Side-chain changes in an antibody Fv designed against a CSD domain-containing protein

The starting design was an antibody Fv modeled against the strands and adjoining loops of a CSD domain-containing protein from the Terrabacteria group, possibly a single domain of it. Nothing was measured in a laboratory: every structure and outcome was computed.

Target sequence: MAKGNVKWFDQKRGYGFLSQKDGDDVFVYYKSIQKVGFKTLKEGEFVEFEIRARSKGHSEAVNVKIIQR

Starting design: VH: QVQLVQSGGEVKKPGASVKVSCKASGYTFTGSIISWVRQAPGQGLEWMGWIIPLFDVAKYAQKVQGRVSMTIDTHTSTANMELRSLRSDDTAVYYCAKDDTNDISSRDNNGILVWGQGTTVTVSS VL: DVVMTQSPLSLPVTLGQPASISCRSSQSLLDDRGDQYLSWFQQRPGQSPRRLIYKASDRDSGVPDRFSGSGSGTDFTLKISRVEAEDVGVYYCMQDYYPPITFGGGTKVEIK

Modelled complex:
């Protein structure tokens, strides 16, 4: 499990990036957000997620949950 | 120079499929987003969907959901759109288009900027 | 879906005179940072669309300064200060604030 903050999220395109303290930024797609209703994130929200490796050294966040600090 | 070069026009019968290719050059292919937009004769522009090549994720317009597949080949910097179960009202010019970002991890993206030359698909009995 | 309504559908203009094209969206395109997700495209006869304006009012590089965009929220305008012969074509507005991306129906500009 990783934790980080929403760096930005483009709600119109349904994707964004999450920041980590000790890691690279991680891509997030709206279908991976565990939220009731409209699946979006706001800049700065604190999140918990799993990292799934993708090709060319890029990573994707899955099972993304908004959490309290 | 950013350039999108599409495959040639096609004539198809109802029920067939068509695959339109879009070869990109002049930028890092995985740094942007490709949309597909069509234009029926004498009509306006209709968005069909987009694909993010870096992550191989696509979103389709609801009207064509279930009949369309958008794929990429990063080795050849090519986006492909396949439309299945063709109908006469699928007759249109099909465009691929690139967003103005060159870095998908940047929030700076003002949407569609560069268009391919278009591919005419005619569906007739 | 956000409906984009353009007017007029056809706009005959005299060379050297101004032209004005209206675009209305069924929902506000303004985000909480003040950005407006409205673009204008020109399609000359037999050609692909070309973007002129993004963020409602920002002109793309290489676009003549006789083209300007304005408006706020739901009401947007493209103006051509002095129409030239090469400005003939169909103009489309586009929103990309709410999925799916939607276009206006187009405004055909002709020289009369």
């Amino acid at each position: 499990m990783a934790k980080g903050n929403v760096k930005w999220f483009d709600q119109k395109r349904g994707y964004g990036f999450l920041s980590q303290k000790d890691g690279d930024d991680v891509f997030v797609y709206y279908k991976s957000i565990q939220k009731v209703g409209f699946k979006t994130l706001k800049e700065g929200e604190f999140v918990e997620f799993e990292i799934r490796a993708r090709s060319k050294g890029h990573s994707e966040a899955v099972n993304v949950k908004i959490i309290q600090r | 120079q950013v350039q999108l070069v599409q495959s040639g026009g096609e004539v198809k019968k109802p029920g067939a499929s068509v695959k339109v290719s879009c070869k990109a050059s002049g930028y890092t292919f995985t740094g942007s987003i490709i949309s597909w937009v069509r234009q029926a004769p004498g009509q306006g522009l209709e968005w069909m969907g987009w694909i993010i090549p870096l992550f191989d994720v696509a979103k389709y317009a609801q009207k064509v959901q279930g009949r369309v597949s958008m794929t990429i080949d990063t080795h050849t910097s090519t986006a492909n759109m396949e439309l299945r179960s063709l109908r006469s009202d699928d007759t249109a010019v099909y465009y691929c288009a690139k967003d103005d970002t060159n870095d998908i991890s940047s929030r700076d993206n003002n949407g569609i900027l560069v268009w391919g030359q278009g591919t005419t698909v005619t569906v007739s009995s | 879906d956000v409906v984009m309504t353009q007017s007029p559908l056809s706009l005959p203009v005299t060379l050297g005179q101004p032209a004005s094209i209206s675009c209305r969206s069924s929902q506000s395109l303004l985000d909480d940072r003040g950005d407006q997700y409205l673009s204008w495209f020109q399609q000359r006869p037999g050609q692909s669309p070309r973007r002129l304006i993004y963020k409602a009012s920002d002109r793309d590089s290489g676009v003549p300064d006789r083209f300007s965009g304005s408006g706020s929220g739901t009401d947007f305008t493209l103006k051509i200060s002095r129409v030239e012969a090469e400005d003939v074509g169909v103009y489309y507005c586009m929103q990309d604030y709410y999925p799916p991306i939607t276009f206006g129906g187009g405004t055909k500009v002709e020289i009369k």

Numbering is sequential along each chain. Binder residues carry VH or VL, and all others are the target's. In CDR-H2, VH I52, L54, F55 and V57 covered an aromatic patch formed by target Y15, F17, F27, Y29 and H58. In CDR-H3, VH S105 and R107 met target W8. Nearby, VH D99 and VL D96 formed salt bridges with target R13, while VL Y37 and P99 rested against target K12. Each mutant was made from the template, the best design so far, and its changes were kept only where stated.

1. VH F55I/I104V shrank two side chains, the first touching target F17, F27 and H58, the second target Y15. This sequence was predicted to bind more loosely than the template. The pose shifted, and VH I55 kept target F17 and F27 but lost H58 and a backbone hydrogen bond to R54. Although VH V104 gained a backbone hydrogen bond to target Y15, thinner coverage of the patch may have mattered more.

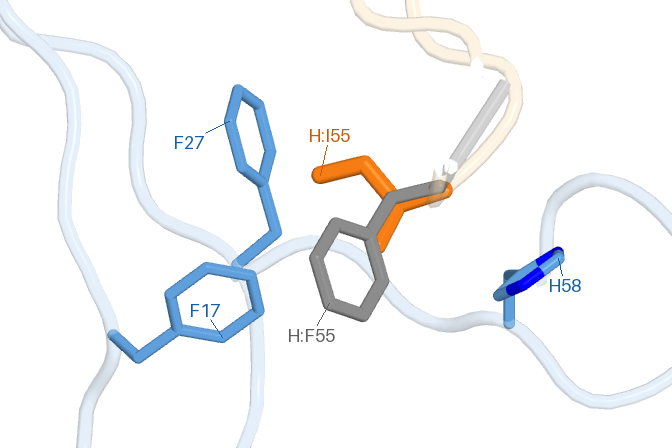
VH F55I near target F17, F27 and H58, with the old binder overlaid on the new pose (old side chain gray, new orange, target residues blue). The close-ups each come from a single predicted structure, whose polar contacts are dashed; the text counts only contacts that most of the models share.

2. VH V57G/A58S replaced a valine lying against target F27 and Y29 and an alanine with a backbone hydrogen bond to that tyrosine. As modeled, the pair appeared to impair binding. No reliable pose emerged, so lost packing and a floppier loop remained conjectures.

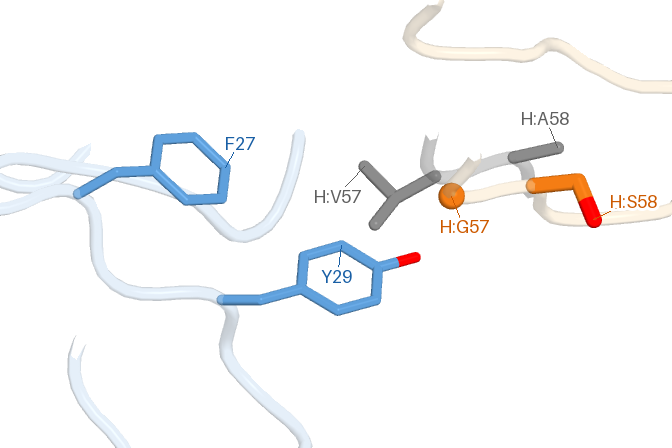
VH V57G/A58S with target F27 and Y29.

3. VH T30F/S105T was combined with VL Y97K. The threonine had no lasting contact, the serine engaged target W8 and F17, and the tyrosine grazed target Q11 and K12. With these changes, predicted binding suffered. VH F30 reached target K56 and VH T105 preserved the serine's contacts, so lost contacts did not explain the result. Repulsion between VL K97 and nearby target K12 was one possibility.

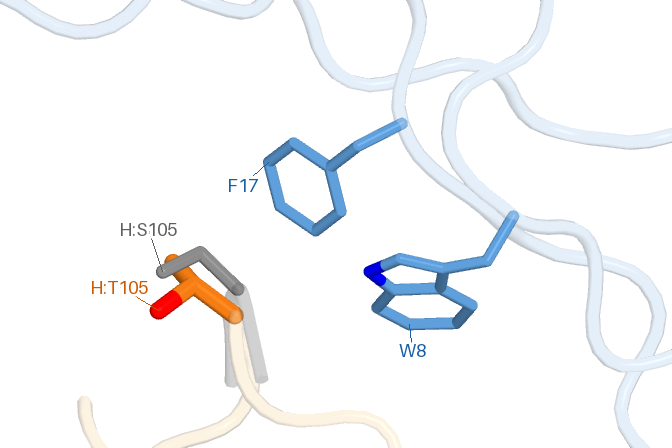
VH S105T with target W8 and F17.

4. VH D56G and VL D60S removed two aspartates, the first skimming target R54 and the second without a stable contact. The computed effect was about neutral. Neither replacement engaged the target, suggesting that these acids had contributed little.

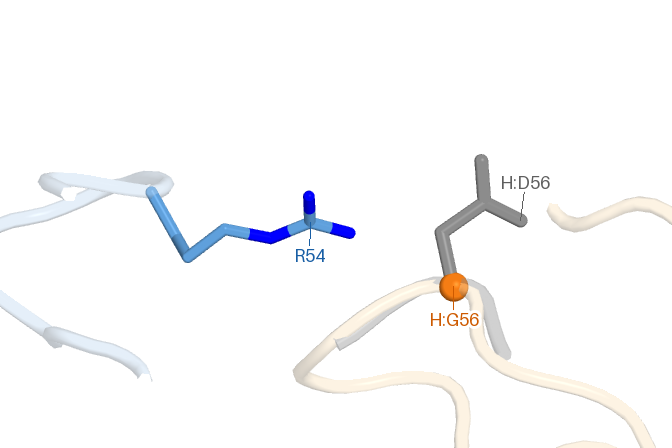
VH D56G with target R54.

5. VH I33D and VL P99L altered residues resting on target Y15 and K12, respectively. The mutant was predicted to be affinity-lowering. Its placement was too uncertain to assign contacts. Burying a charge beside an aromatic ring could have been costly, as could losing the proline's rigidity.

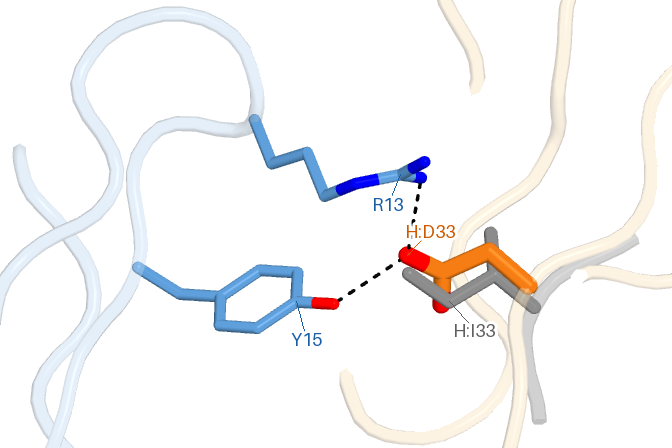
VH I33D with target R13 and Y15.

6. VL Y97E replaced only the tyrosine that grazed target Q11 and K12. Binding was expected to be stronger than the template's, and the change was kept. VL E97 made only marginal contact with target K12, so the gain probably reflected longer-range attraction to this basic loop.

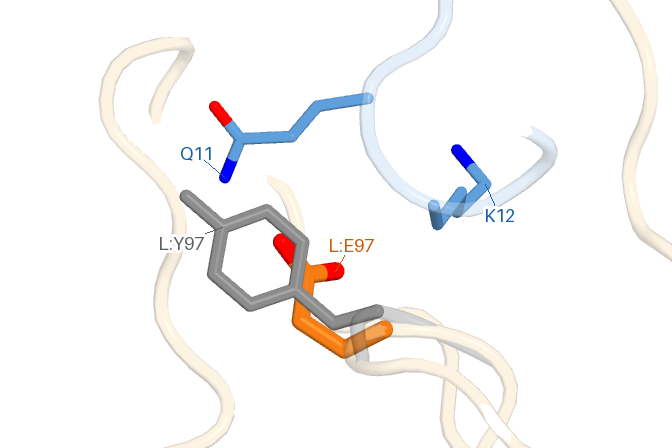
VL Y97E with target Q11 and K12.

7. VH I33E/S105D and VL E97L changed the isoleucine on target Y15, the serine on target W8 and F17, and the glutamate near target K12. This sequence was predicted to bind far more loosely. No dependable pose was obtained. Acids facing aromatic rings and lost attraction to the basic loop were both plausible causes.

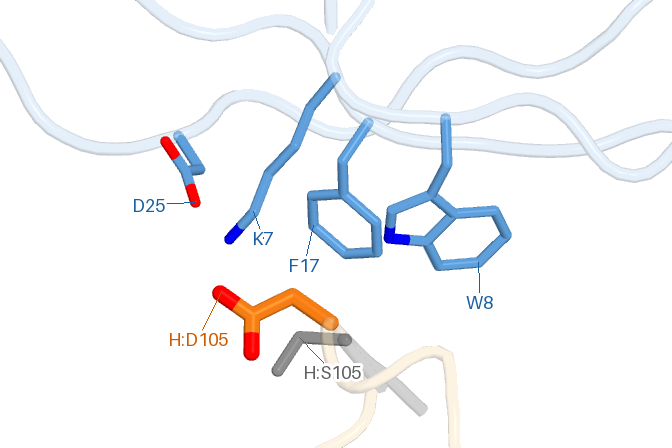
VH S105D with target K7, W8, F17 and D25.

8. VH R107T/G111E came with VL D96Y. The arginine lay on target W8 and paired with E43, the glycine brushed target R13, and the aspartate formed a salt bridge with it. In the model, the combination appeared to impair binding severely. VH T107 still touched target W8, but both salt bridges vanished, as did that between VH D99 and target R13. This loss of charge pairing was the likely cause.

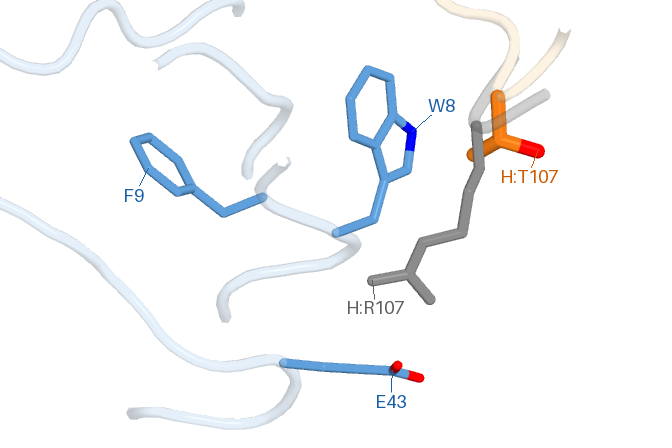
VH R107T with target W8, F9 and E43.

9. VH V57E/G111A altered the valine on target F27 and Y29 and the glycine near target R13. Here predicted binding improved, and the mutant became the template. VH E57 retained target Y29 and formed a salt bridge with K31, while VH F55 extended onto target Y15 and V28. VH A111 remained peripheral. The new charge pair may have helped, though neither change was tested alone.

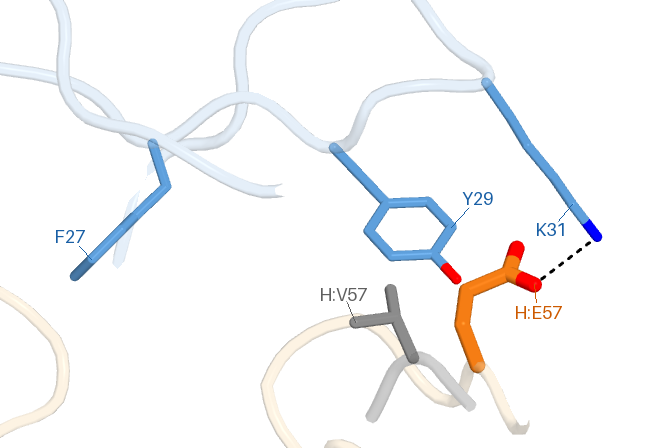
VH V57E with target F27, Y29 and K31.

10. VH L54F/F55I/E57V moved the loop's aromatic ring back one position and restored the valine. The leucine had touched target F27, R54 and H58, the phenylalanine Y15, F27, V28, Y29 and E60, and the glutamate Y29 and K31. The computed effect was favorable, and all three changes were kept. VH F54 covered target F27 and H58, VH I55 met target F27 and Y29, and VH S105 regained its backbone hydrogen bond to target W8. The salt bridge to target K31 was gone. The neighboring ring perhaps compensated for VH F55I, support that mutant 1 had lacked.

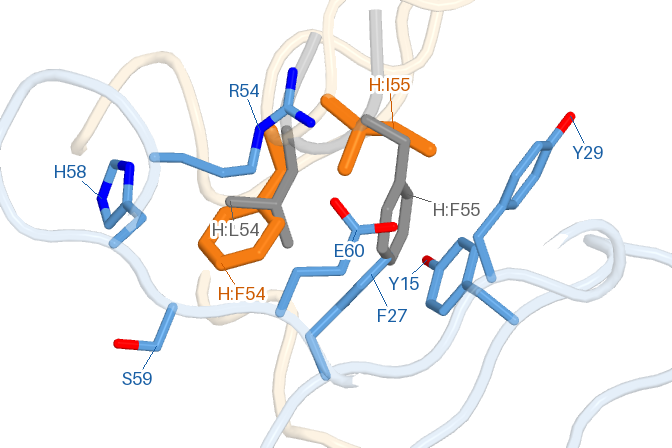
VH L54F/F55I with target Y15, F27, Y29, R54, H58, S59 and E60.

11. VH F54K/S105D put charges in place of the ring on target F27 and H58 and the serine on target W8 and F17. The prediction classed this mutant as affinity-lowering. Neither new residue held a contact and the pose moved, probably because charged groups favored water over the aromatic surface.

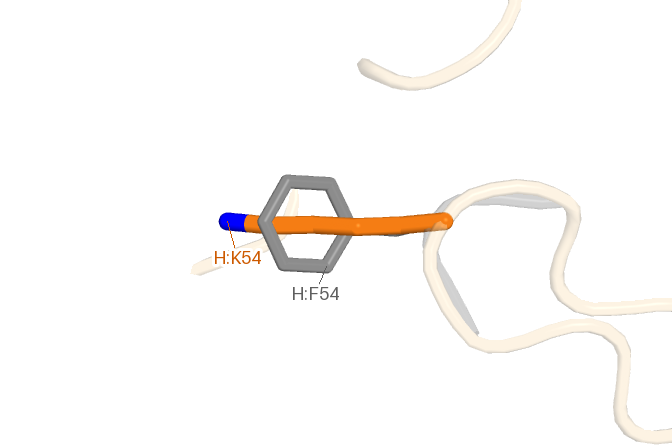
VH F54K, with the old binder overlaid on the new pose.

12. VH G31E added a side chain at a position without a stable target contact. Binding was expected to be weaker than the template's. VH E31 only skimmed target G57 and H58, and contacts were gained elsewhere, leaving the decline unexplained. The loop may have needed glycine's backbone freedom.

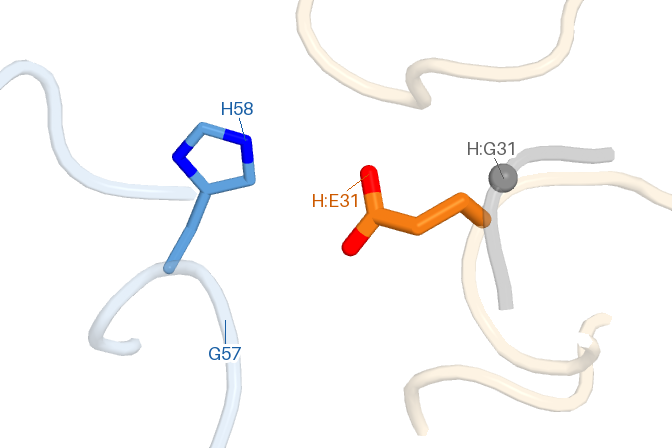
VH G31E with target G57 and H58.

13. VH F54R/S105D again replaced the ring on target F27 and H58 and the serine on target W8 and F17. This sequence was predicted to bind much more loosely. In a shifted pose, VH R54 found no steady partner, VH D105 scarcely reached target W8, and packing on target Y29 was lost. As in mutant 11, charges seemed poorly suited to these sites.

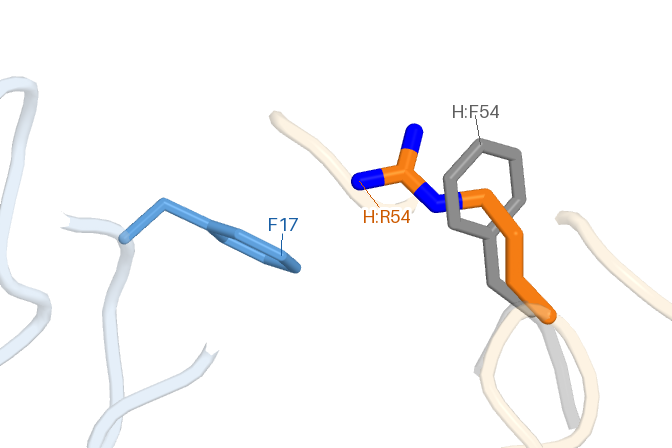
VH F54R with target F17, the old binder overlaid on the new pose.

14. VH I33L and VL Y37R changed an isoleucine against target R13 and Y15 and a tyrosine against target K12. As modeled, the pair appeared to enhance binding, and both were kept. VH L33 held the same partners, and VL E97 gained a salt bridge to target K12. VL R37 sat near the like charges of target K12 and R13, so the contacts explained the gain only partly. A better leucine fit or that bridge may have outweighed the repulsion.

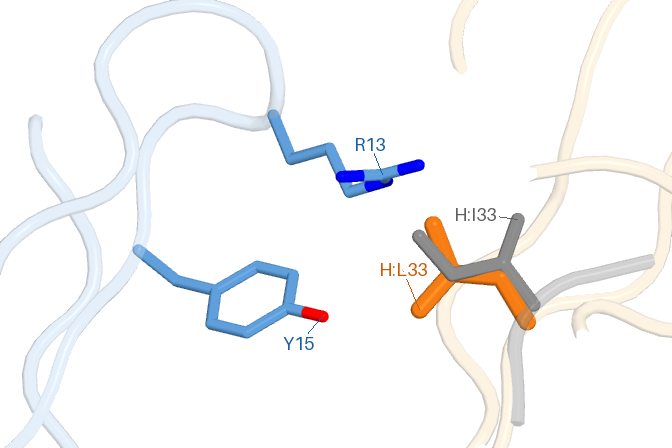
VH I33L with target R13 and Y15.

15. VH I55R/R107P was joined by VL D31R. The isoleucine touched target F27, Y29 and R54, the arginine engaged target K7, W8 and E43, and the aspartate grazed target K12. With these changes, predicted binding suffered greatly. VH R55 paired with target E60 but approached the positive R54, VH P107 kept only target W8, and VL R31 had no lasting contact. VH D99 also lost its salt bridge to target R13. The combined losses probably outweighed the new pairing.

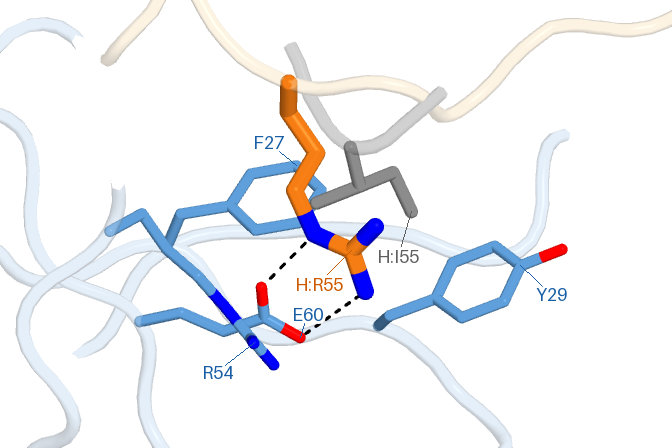
VH I55R with target F27, Y29, R54 and E60.

16. VH I55E and VL E97Y replaced the isoleucine on target F27, Y29 and R54 and the glutamate paired with target K12. The computed effect was strongly unfavorable. VH E55 paired with target R54 but lay near the negative E60 and lost Y29. VL Y97 merely rested on target K12, and VH D99 again lost its bridge to target R13. With opposite target charges flanking it, VH position 55 seemed to suit neither sign, although neither was tested alone.

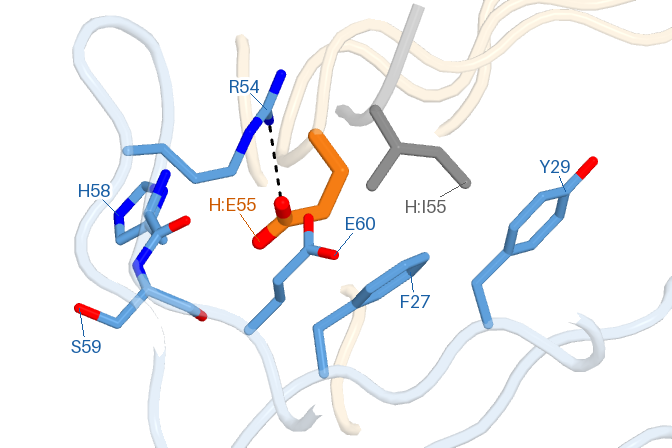
VH I55E with target F27, Y29, R54, H58, S59 and E60.

The best design was mutant 14, which carried VH I33L/L54F/F55I/G111A and VL Y37R/Y97E relative to the start. It was predicted to bind far better than the starting design, with a confidently modeled interface.

Final design: VH: QVQLVQSGGEVKKPGASVKVSCKASGYTFTGSLISWVRQAPGQGLEWMGWIIPFIDVAKYAQKVQGRVSMTIDTHTSTANMELRSLRSDDTAVYYCAKDDTNDISSRDNNAILVWGQGTTVTVSS VL: DVVMTQSPLSLPVTLGQPASISCRSSQSLLDDRGDQRLSWFQQRPGQSPRRLIYKASDRDSGVPDRFSGSGSGTDFTLKISRVEAEDVGVYYCMQDEYPPITFGGGTKVEIK

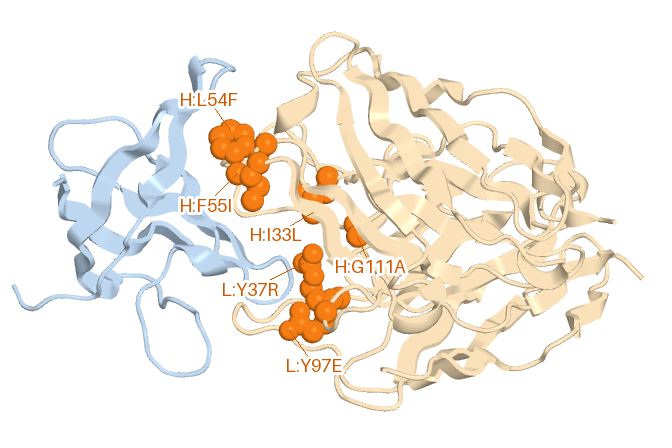
The final complex, with the target pale blue, the binder pale orange and side chains differing from the start as orange spheres.

Over the target's aromatic patch, the predictions favored uncharged, largely hydrophobic side chains: a ring at VH 54, aliphatic residues at VH 33, 52, 55 and 104, and serine at VH 105 with its backbone hydrogen bond to target W8. At the edge, VH 57 accommodated valine or glutamate. Around the patch, they favored acids at VH 99, VL 96 and VL 97 facing target R13 and K12, and arginine at VH 107 spanning target W8 and E43. Only VL Y97E showed its predicted benefit in isolation, and VL R37 showed that a nearby positive charge could be tolerated. Mostly on the evidence of combined changes, the predictions argued against charges at VH 33, 54, 55 or 105, glycine at VH 57, glutamate at VH 31, and loss of the salt bridges to target R13.